Q: What surface of the target does this nanobody cover?

A: A patch of loops and helices on NAD(P)H-quinone oxidoreductase subunit I from Chloroflexota, mixing hydrophobic, polar and acidic side chains. The structures and binding effects here, however plausible, are computed rather than measured.

Q: The target sequence is: MAYLITEACTGCTACARICPTTAISGERKGLHVIDADICIECGACGRICPFNAVLNEEHRPAPMLKRTMWLKPAIHSGRCVSCGACIQACPVDVLEFDESAGHPAHLVPYLKDEKNCIGCSFCQLTCPVDAISMGVLEAV

The starting nanobody, numbered sequentially rather than by an antibody scheme, is: QVQLQESGGGLVQAGGSLRLSCAASGSTRVYYPRTWYRQAPGKQREWVATMKIGRPPKYASSVEGRFTLSRDNAKNTVYLQMNSLKPEDTAVYYCNLFTRRRHYWGQGTQVTVSS

A model of the two together, with the target as the first chain:
Amino acid sequence: MAYLITEACTGCTACARICPTTAISGERKGLHVIDADICIECGACGRICPFNAVLNEEHRPAPMLKRTMWLKPAIHSGRCVSCGACIQACPVDVLEFDESAGHPAHLVPYLKDEKNCIGCSFCQLTCPVDAISMGVLEAV
Amino acid sequence: QVQLQESGGGLVQAGGSLRLSCAASGSTRVYYPRTWYRQAPGKQREWVATMKIGRPPKYASSVEGRFTLSRDNAKNTVYLQMNSLKPEDTAVYYCNLFTRRRHYWGQGTQVTVSS
Repeated sequence: MAYLITEACTGCTACARICPTTAISGERKGLHVIDADICIECGACGRICPFNAVLNEEHRPAPMLKRTMWLKPAIHSGRCVSCGACIQACPVDVLEFDESAGHPAHLVPYLKDEKNCIGCSFCQLTCPVDAISMGVLEAV
Repeated sequence: QVQLQESGGGLVQAGGSLRLSCAASGSTRVYYPRTWYRQAPGKQREWVATMKIGRPPKYASSVEGRFTLSRDNAKNTVYLQMNSLKPEDTAVYYCNLFTRRRHYWGQGTQVTVSS
């Protein structure tokens, strides 16, 4: 099921601005609505909602998290097979091959844009060799 | 369950054009990344192009400038416009859709480019 916005929504627009597929519509100060056909279940709308108005794909609460607690990928170079599946799965395109590492036959993806990662874990989930772990990069 | 159906393959002369279609049915989650792969006989499957909503499409270097992705949301269909076709483009073309933890594949459509 898609994510769902409840009556706790205040219309602050934060969820609409972060949605990677633009699945969320609504006016300022109005109830926002998720298009179930467009939602990819990335969870960003729940994590950013300061009013905890979002239910996940199981229609359970998807509570807000501070941005510093949003998970980021770490790619383990020894396990990576350079398939690029994680790059293709990323809905915000924040992964790319690291061509600067001097190993042109073994390119390993890296997080090129940490700020814009939305913590969805799709890169970990698509990896066929489990080369990606999700974690908080810096504790603050 | 999501089902993918590729169509639009065929035989074409070098320099010609084809448009492949990838129509999704079943589950209504139409905007997960849609990816084209191809596989020539005796070769490994290779990535061709990926479409994501809200992002520029991406292409393999071997097809960039010749192949173009587009989408018809009402039909839940992604198209691959293939121009300036070369014999090296001869392959079975597969559509892939990734949903969190699951890949969906079509049965493939044959593209043959004669010299």

Each mutant is compared with the parent, the best design so far. Claim: swapping the binder's arginine 29 to tryptophan, in CDR1, improves binding. Agree or disagree?

A: The starting design has no reliable pose, so Arg29 has no assignable contacts. Disagree; predicted binding is worse. The mutant cannot be placed either, leaving the loss unexplained.

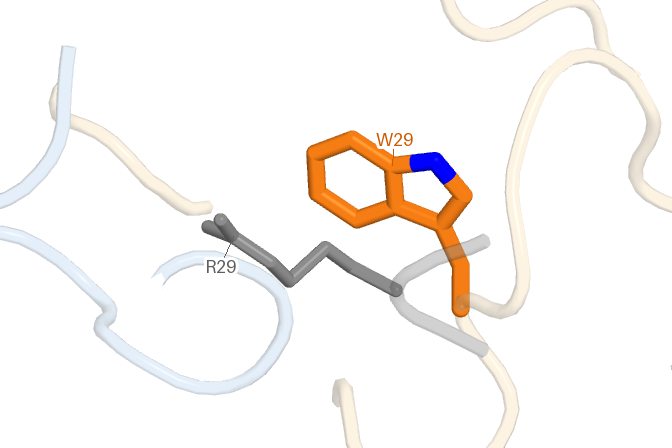
Arginine 29 to tryptophan, with the old binder overlaid on the new pose; close-ups show old side chains gray, new ones orange and target residues, when near enough, blue. Only one of the repeated predictions is pictured each time, with dashes for its possible hydrogen bonds; the discussion ignores those that don't recur across predictions.

Q: How do you rate arginine 100 to proline, in CDR3 of that same unplaced parent?

A: Beneficial, the prediction says, and this becomes the parent. A credible pose appears, with Pro100 against the target's Phe122. Proline probably stiffens the loop while offering the aromatic ring a small nonpolar face.

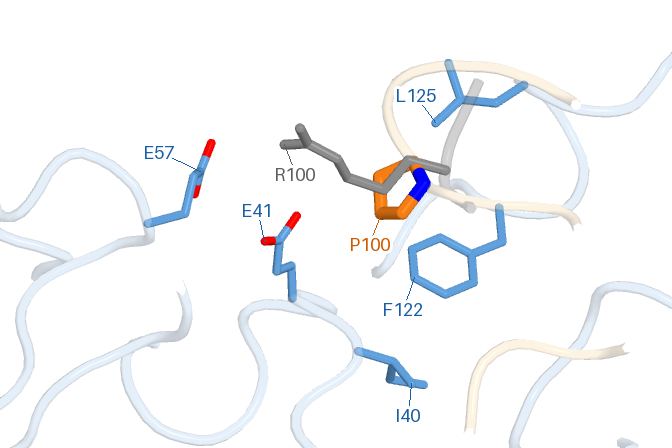
Arginine 100 to proline, with target Glu41, Phe122 and Leu125.

Q: Does proline 100 to leucine, at that Phe122 contact, improve binding, or is it a liability?

A: It's a large predicted liability, and the pose becomes uncertain. Leucine is nonpolar too, so proline's shape or rigidity seems to matter. Pro100 stays.

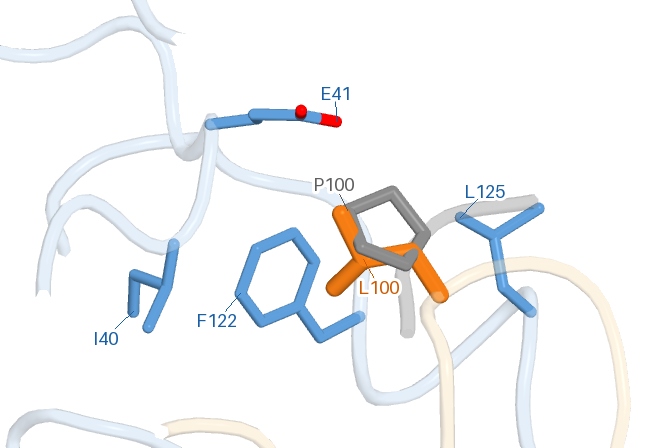
Proline 100 to leucine, with target Glu41, Phe122 and Leu125.

Q: In CDR2, Thr50 hydrogen-bonds to and rests against the target's Gln88. Which way does threonine 50 to leucine move binding?

A: Sharply downward in the prediction, with no dependable pose. Leucine lacks the hydroxyl and may crowd the glutamine.

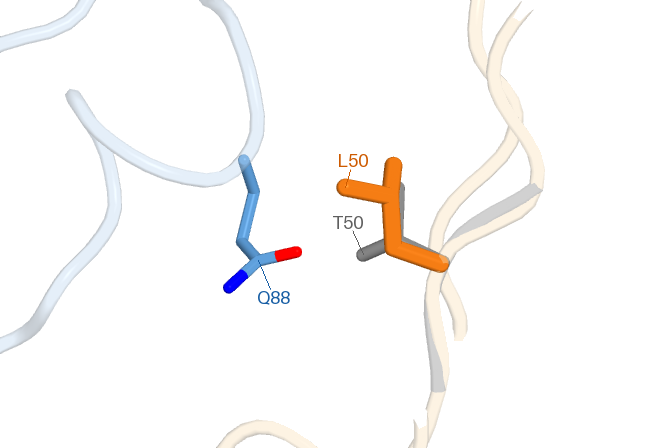
Threonine 50 to leucine, overlaid on the parent's pose, with target Gln88.

Q: Nearby Lys52 hydrogen-bonds to the target backbone at Ile87, Gln88 and Cys90, leans on Gln88 and forms a salt bridge with Asp93. Claim: lysine 52 to leucine binds better.

A: Disagree; it is predicted to bind worse, and its placement is unclear. Leucine offers neither charge nor a side-chain hydrogen-bond donor, which likely explains the loss.

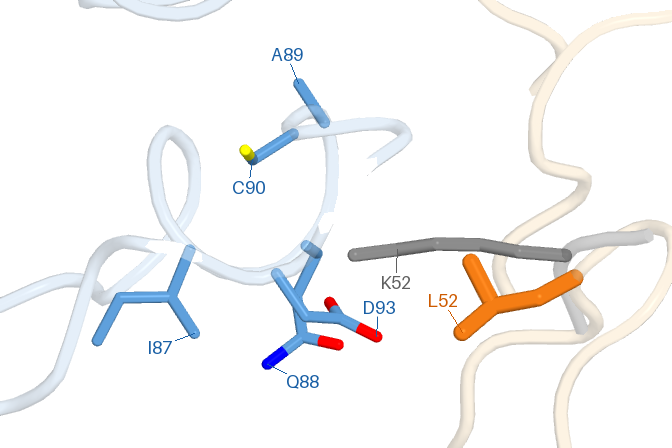
Lysine 52 to leucine, overlaid on the parent's pose, with target Ile87, Gln88, Cys90 and Asp93.

Q: Rate lysine 52 to glycine, which removes that same side chain altogether.

A: Harmful, by prediction, again without a settled pose. Both replacements lack lysine's charged tip, suggesting that it is the useful part.

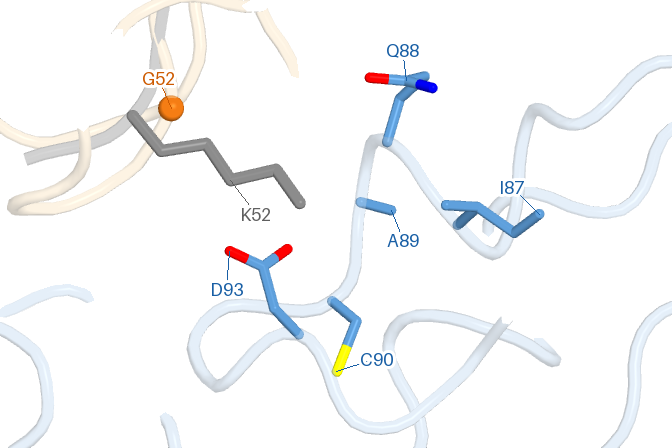
Lysine 52 to glycine, overlaid on the parent's pose, with target Ile87, Gln88, Cys90 and Asp93.

Q: CDR2's Arg55 lies against target Val92 and Asp93, hydrogen-bonding to the first's backbone and pairing with the second's charge. Does arginine 55 to histidine help or hurt?

A: It is expected to hurt badly, and no trustworthy pose remains. Histidine, shorter and mostly neutral, probably cannot replace the salt bridge.

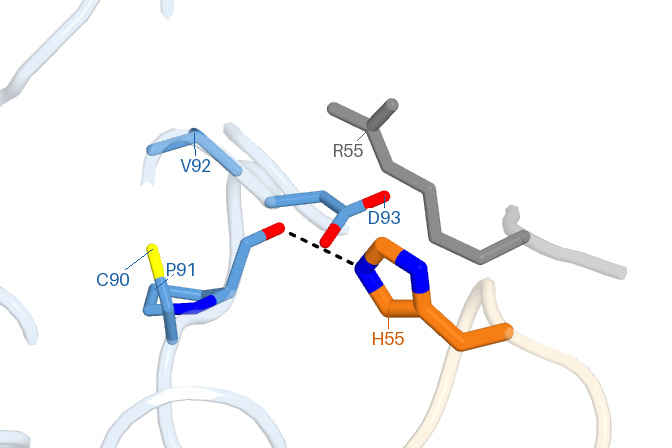
Arginine 55 to histidine, with target Pro91, Val92 and Asp93.

Q: Which direction does binding take with tyrosine 32 to tryptophan, lysine 58 to leucine and phenylalanine 98 to leucine together?

A: CDR1's Tyr32 touches target Ile40 and hydrogen-bonds to Glu41, CDR2's Lys58 pairs with Asp93, and CDR3's Phe98 sits against Ala89, Phe122, Leu125 and Thr126. Predicted binding falls steeply. With no clear pose and three swaps at once, none can be singled out.

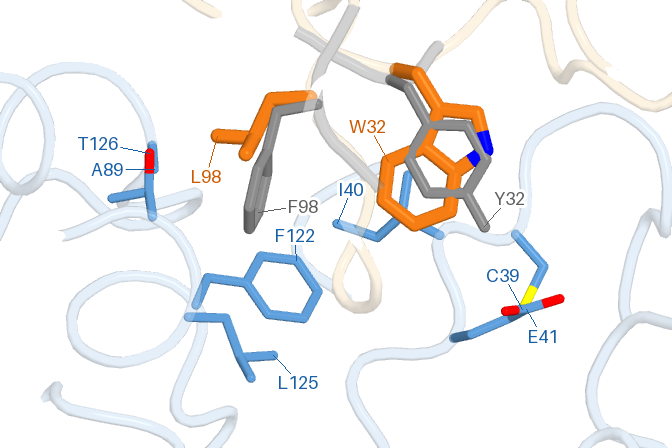
Phenylalanine 98 to leucine and tyrosine 32 to tryptophan, overlaid on the parent's pose, with target Ile40, Glu41, Ala89 and Phe122.

Q: CDR1's Val30 only grazes target Asp37. Claim: valine 30 to leucine makes a better binder.

A: Disagree; the prediction is about equal, so valine stays. Leucine also just brushes Asp37, and the binder's Arg101 loses its salt bridge to target Glu41. Position 30 seems peripheral in this pose.

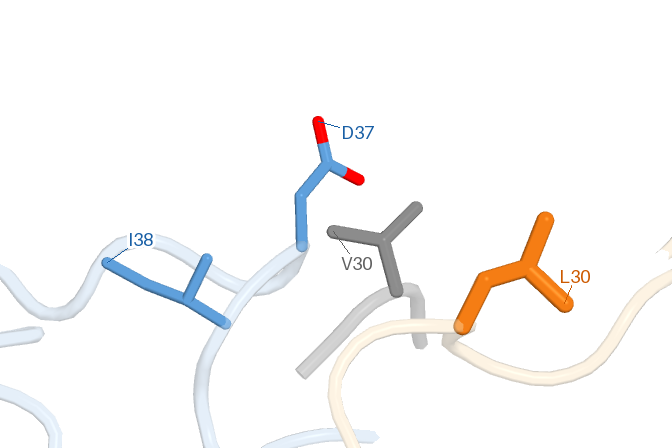
Valine 30 to leucine, with target Asp37 and Ile38.

Q: Rate lysine 58 to glutamate, at the salt bridge with target Asp93.

A: Very harmful, as modelled, and the binder can no longer be placed reliably. Reversing the charge probably turns attraction into repulsion.

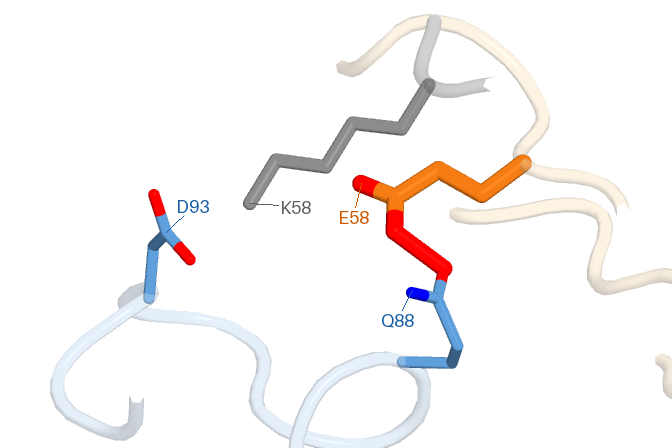
Lysine 58 to glutamate, with target Gln88 and Asp93.

Q: CDR1's Tyr31 rests on target Ile38. Is tyrosine 31 to proline an improvement or a liability?

A: A predicted improvement, and the new parent. Pro31 meets both Ile38 and Ile40, while the binder's Ile53 gains contact with Ile38. The compact ring may let both loops settle against these hydrophobic residues.

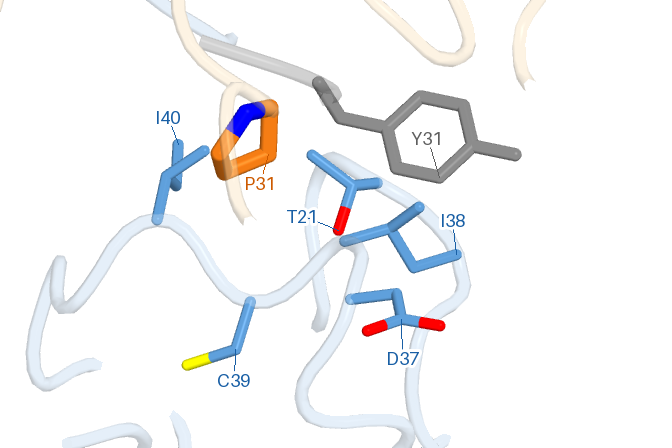
Tyrosine 31 to proline, with target Thr21, Ile38 and Ile40.

Q: CDR3's Arg102 makes no lasting target contact. Which way does arginine 102 to glycine take binding?

A: Upward in the prediction, so it is kept. Gly102 has no steady partner either. The binder's Arg29 trades its bonds to target Cys39 and Glu41 for a salt bridge with Asp37, and Lys52 stops packing against target Cys90. These contacts don't explain the gain; an effect on loop shape is possible.

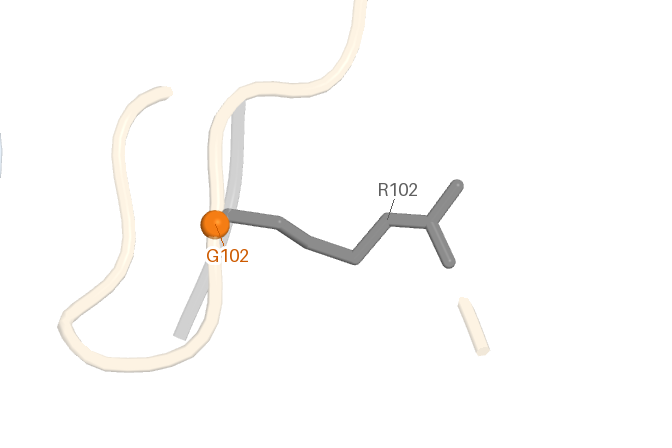
Arginine 102 to glycine, with no target residue near enough to draw.

Q: Claim: combining tyrosine 32 to proline, threonine 50 to asparagine and isoleucine 53 to leucine beats the parent.

A: In the parent, Tyr32 contacts target Ile40, Thr50 bonds to Gln88, and Ile53 lies on Thr21 and Ile38. Disagree; computed binding is far worse. Asn50 and Leu53 keep those contacts and the binder's Thr35 reaches Gln88, but Pro32 merely skims target Asp37 and Pro31 loses Ile38. Adjacent prolines may distort CDR1, though no swap is isolated.

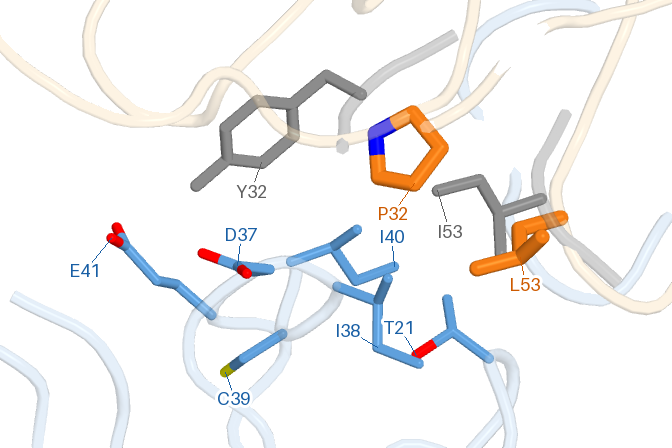
Isoleucine 53 to leucine and tyrosine 32 to proline, with target Thr21, Asp37, Ile38 and Ile40.

Q: CDR3's His103 touches and hydrogen-bonds to target Thr126. Rate histidine 103 to asparagine.

A: Beneficial, according to the prediction, and carried forward. Asn103 keeps the hydrogen bond without the packing. A smaller polar group may fit more easily, but the contacts show no clear cause.

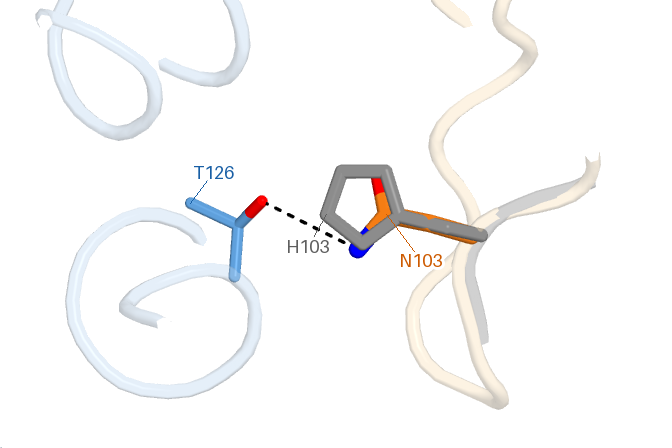
Histidine 103 to asparagine, with target Thr126.

Q: Do proline 33 to methionine, phenylalanine 98 to leucine and arginine 101 to isoleucine together help or hurt?

A: CDR1's Pro33 scarcely reaches target Gln88 and Ala89. In CDR3, Phe98 covers Ala89, Phe122, Leu125 and Thr126, and Arg101 pairs with Glu41. The swaps improve predicted binding, giving a new parent.

The pose shifts. Met33 packs against Gln88 and Ala89, Leu98 keeps all of phenylalanine's partners but Ala89, and Ile101 grazes Leu125. The binder's Arg29 gains packing and a salt bridge with target Glu57, and Val30's backbone bonds to Glu41. Pro31 loses Ile38, Thr50 its packing on Gln88, and Lys52 its bond to Ile87. Methionine may fill space that the smaller leucine leaves, but the credit belongs to the set.

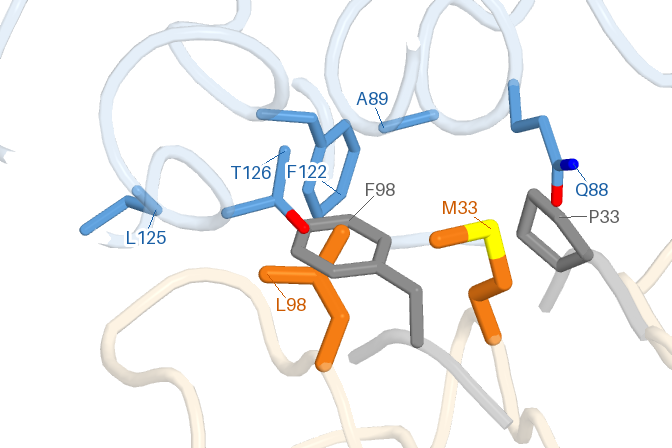
Phenylalanine 98 to leucine and proline 33 to methionine, with target Gln88, Ala89, Phe122 and Leu125.

Q: Besides that backbone bond, Val30 now nestles against target Ile40 and Glu41. Which direction does valine 30 to leucine take binding here?

A: Downward, as predicted, so valine stays. Leu30 contacts target Ile38 instead, and Pro100 loses Phe122. A swap tolerated at the periphery probably becomes too bulky once the position is closely packed.

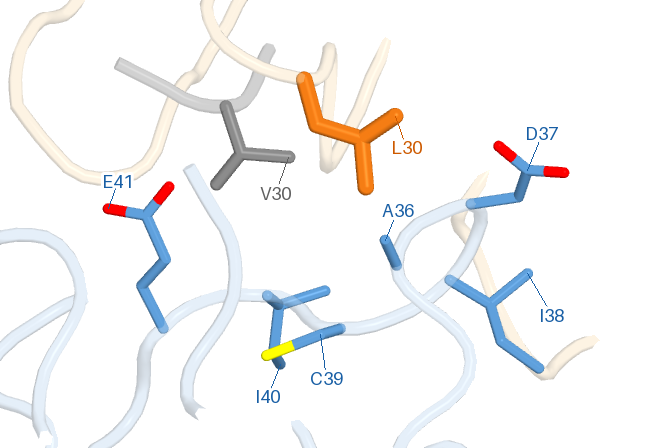
Valine 30 to leucine, with target Ile38, Ile40 and Glu41.

Q: Which design comes out best overall?

A: The current parent, carrying Pro31, Met33, Leu98, Pro100, Ile101, Gly102 and Asn103. It has a confidently modelled interface and is predicted to bind far better than the start.

Its sequence is: QVQLQESGGGLVQAGGSLRLSCAASGSTRVPYMRTWYRQAPGKQREWVATMKIGRPPKYASSVEGRFTLSRDNAKNTVYLQMNSLKPEDTAVYYCNLLTPIGNYWGQGTQVTVSS

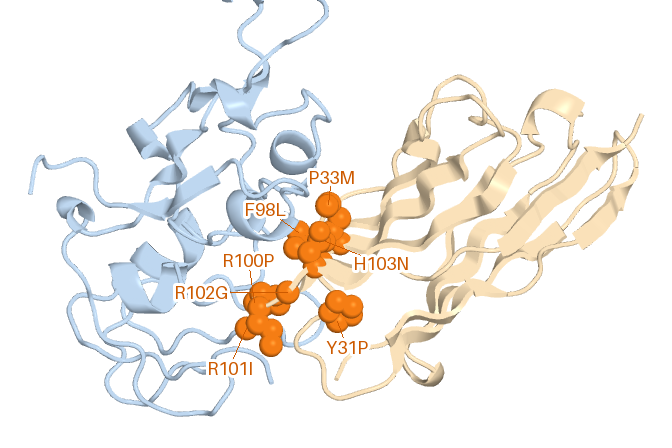
The final complex, with the target pale blue, the binder pale orange and side chains that differ from the start as orange spheres.

Q: What does this target want from a binder?

A: The predictions favor fitted hydrophobic contacts: binder Val30, Tyr32 and Ile53 around target Ile38 and Ile40, Met33 over Gln88 and Ala89, and Leu98 and Pro100 against Phe122. Polar groups complete the interface. Binder Arg29 pairs with target Glu41 and Glu57, Thr50 and Lys52 hydrogen-bond to Gln88 as framework Trp47 packs against it, Arg55 bonds to Pro91's backbone, and Asn103 to Thr126's. Proline at 31 and glycine at 102 are also favored, perhaps for loop shape.

They favor keeping the positive charges at binder positions 52, 55 and 58, although the earlier salt bridges to target Asp93 are absent from the final pose. They disfavor leucine at 50 or 100, tryptophan at 29 in the starting design, and extra bulk at 30 once that position sits against the target.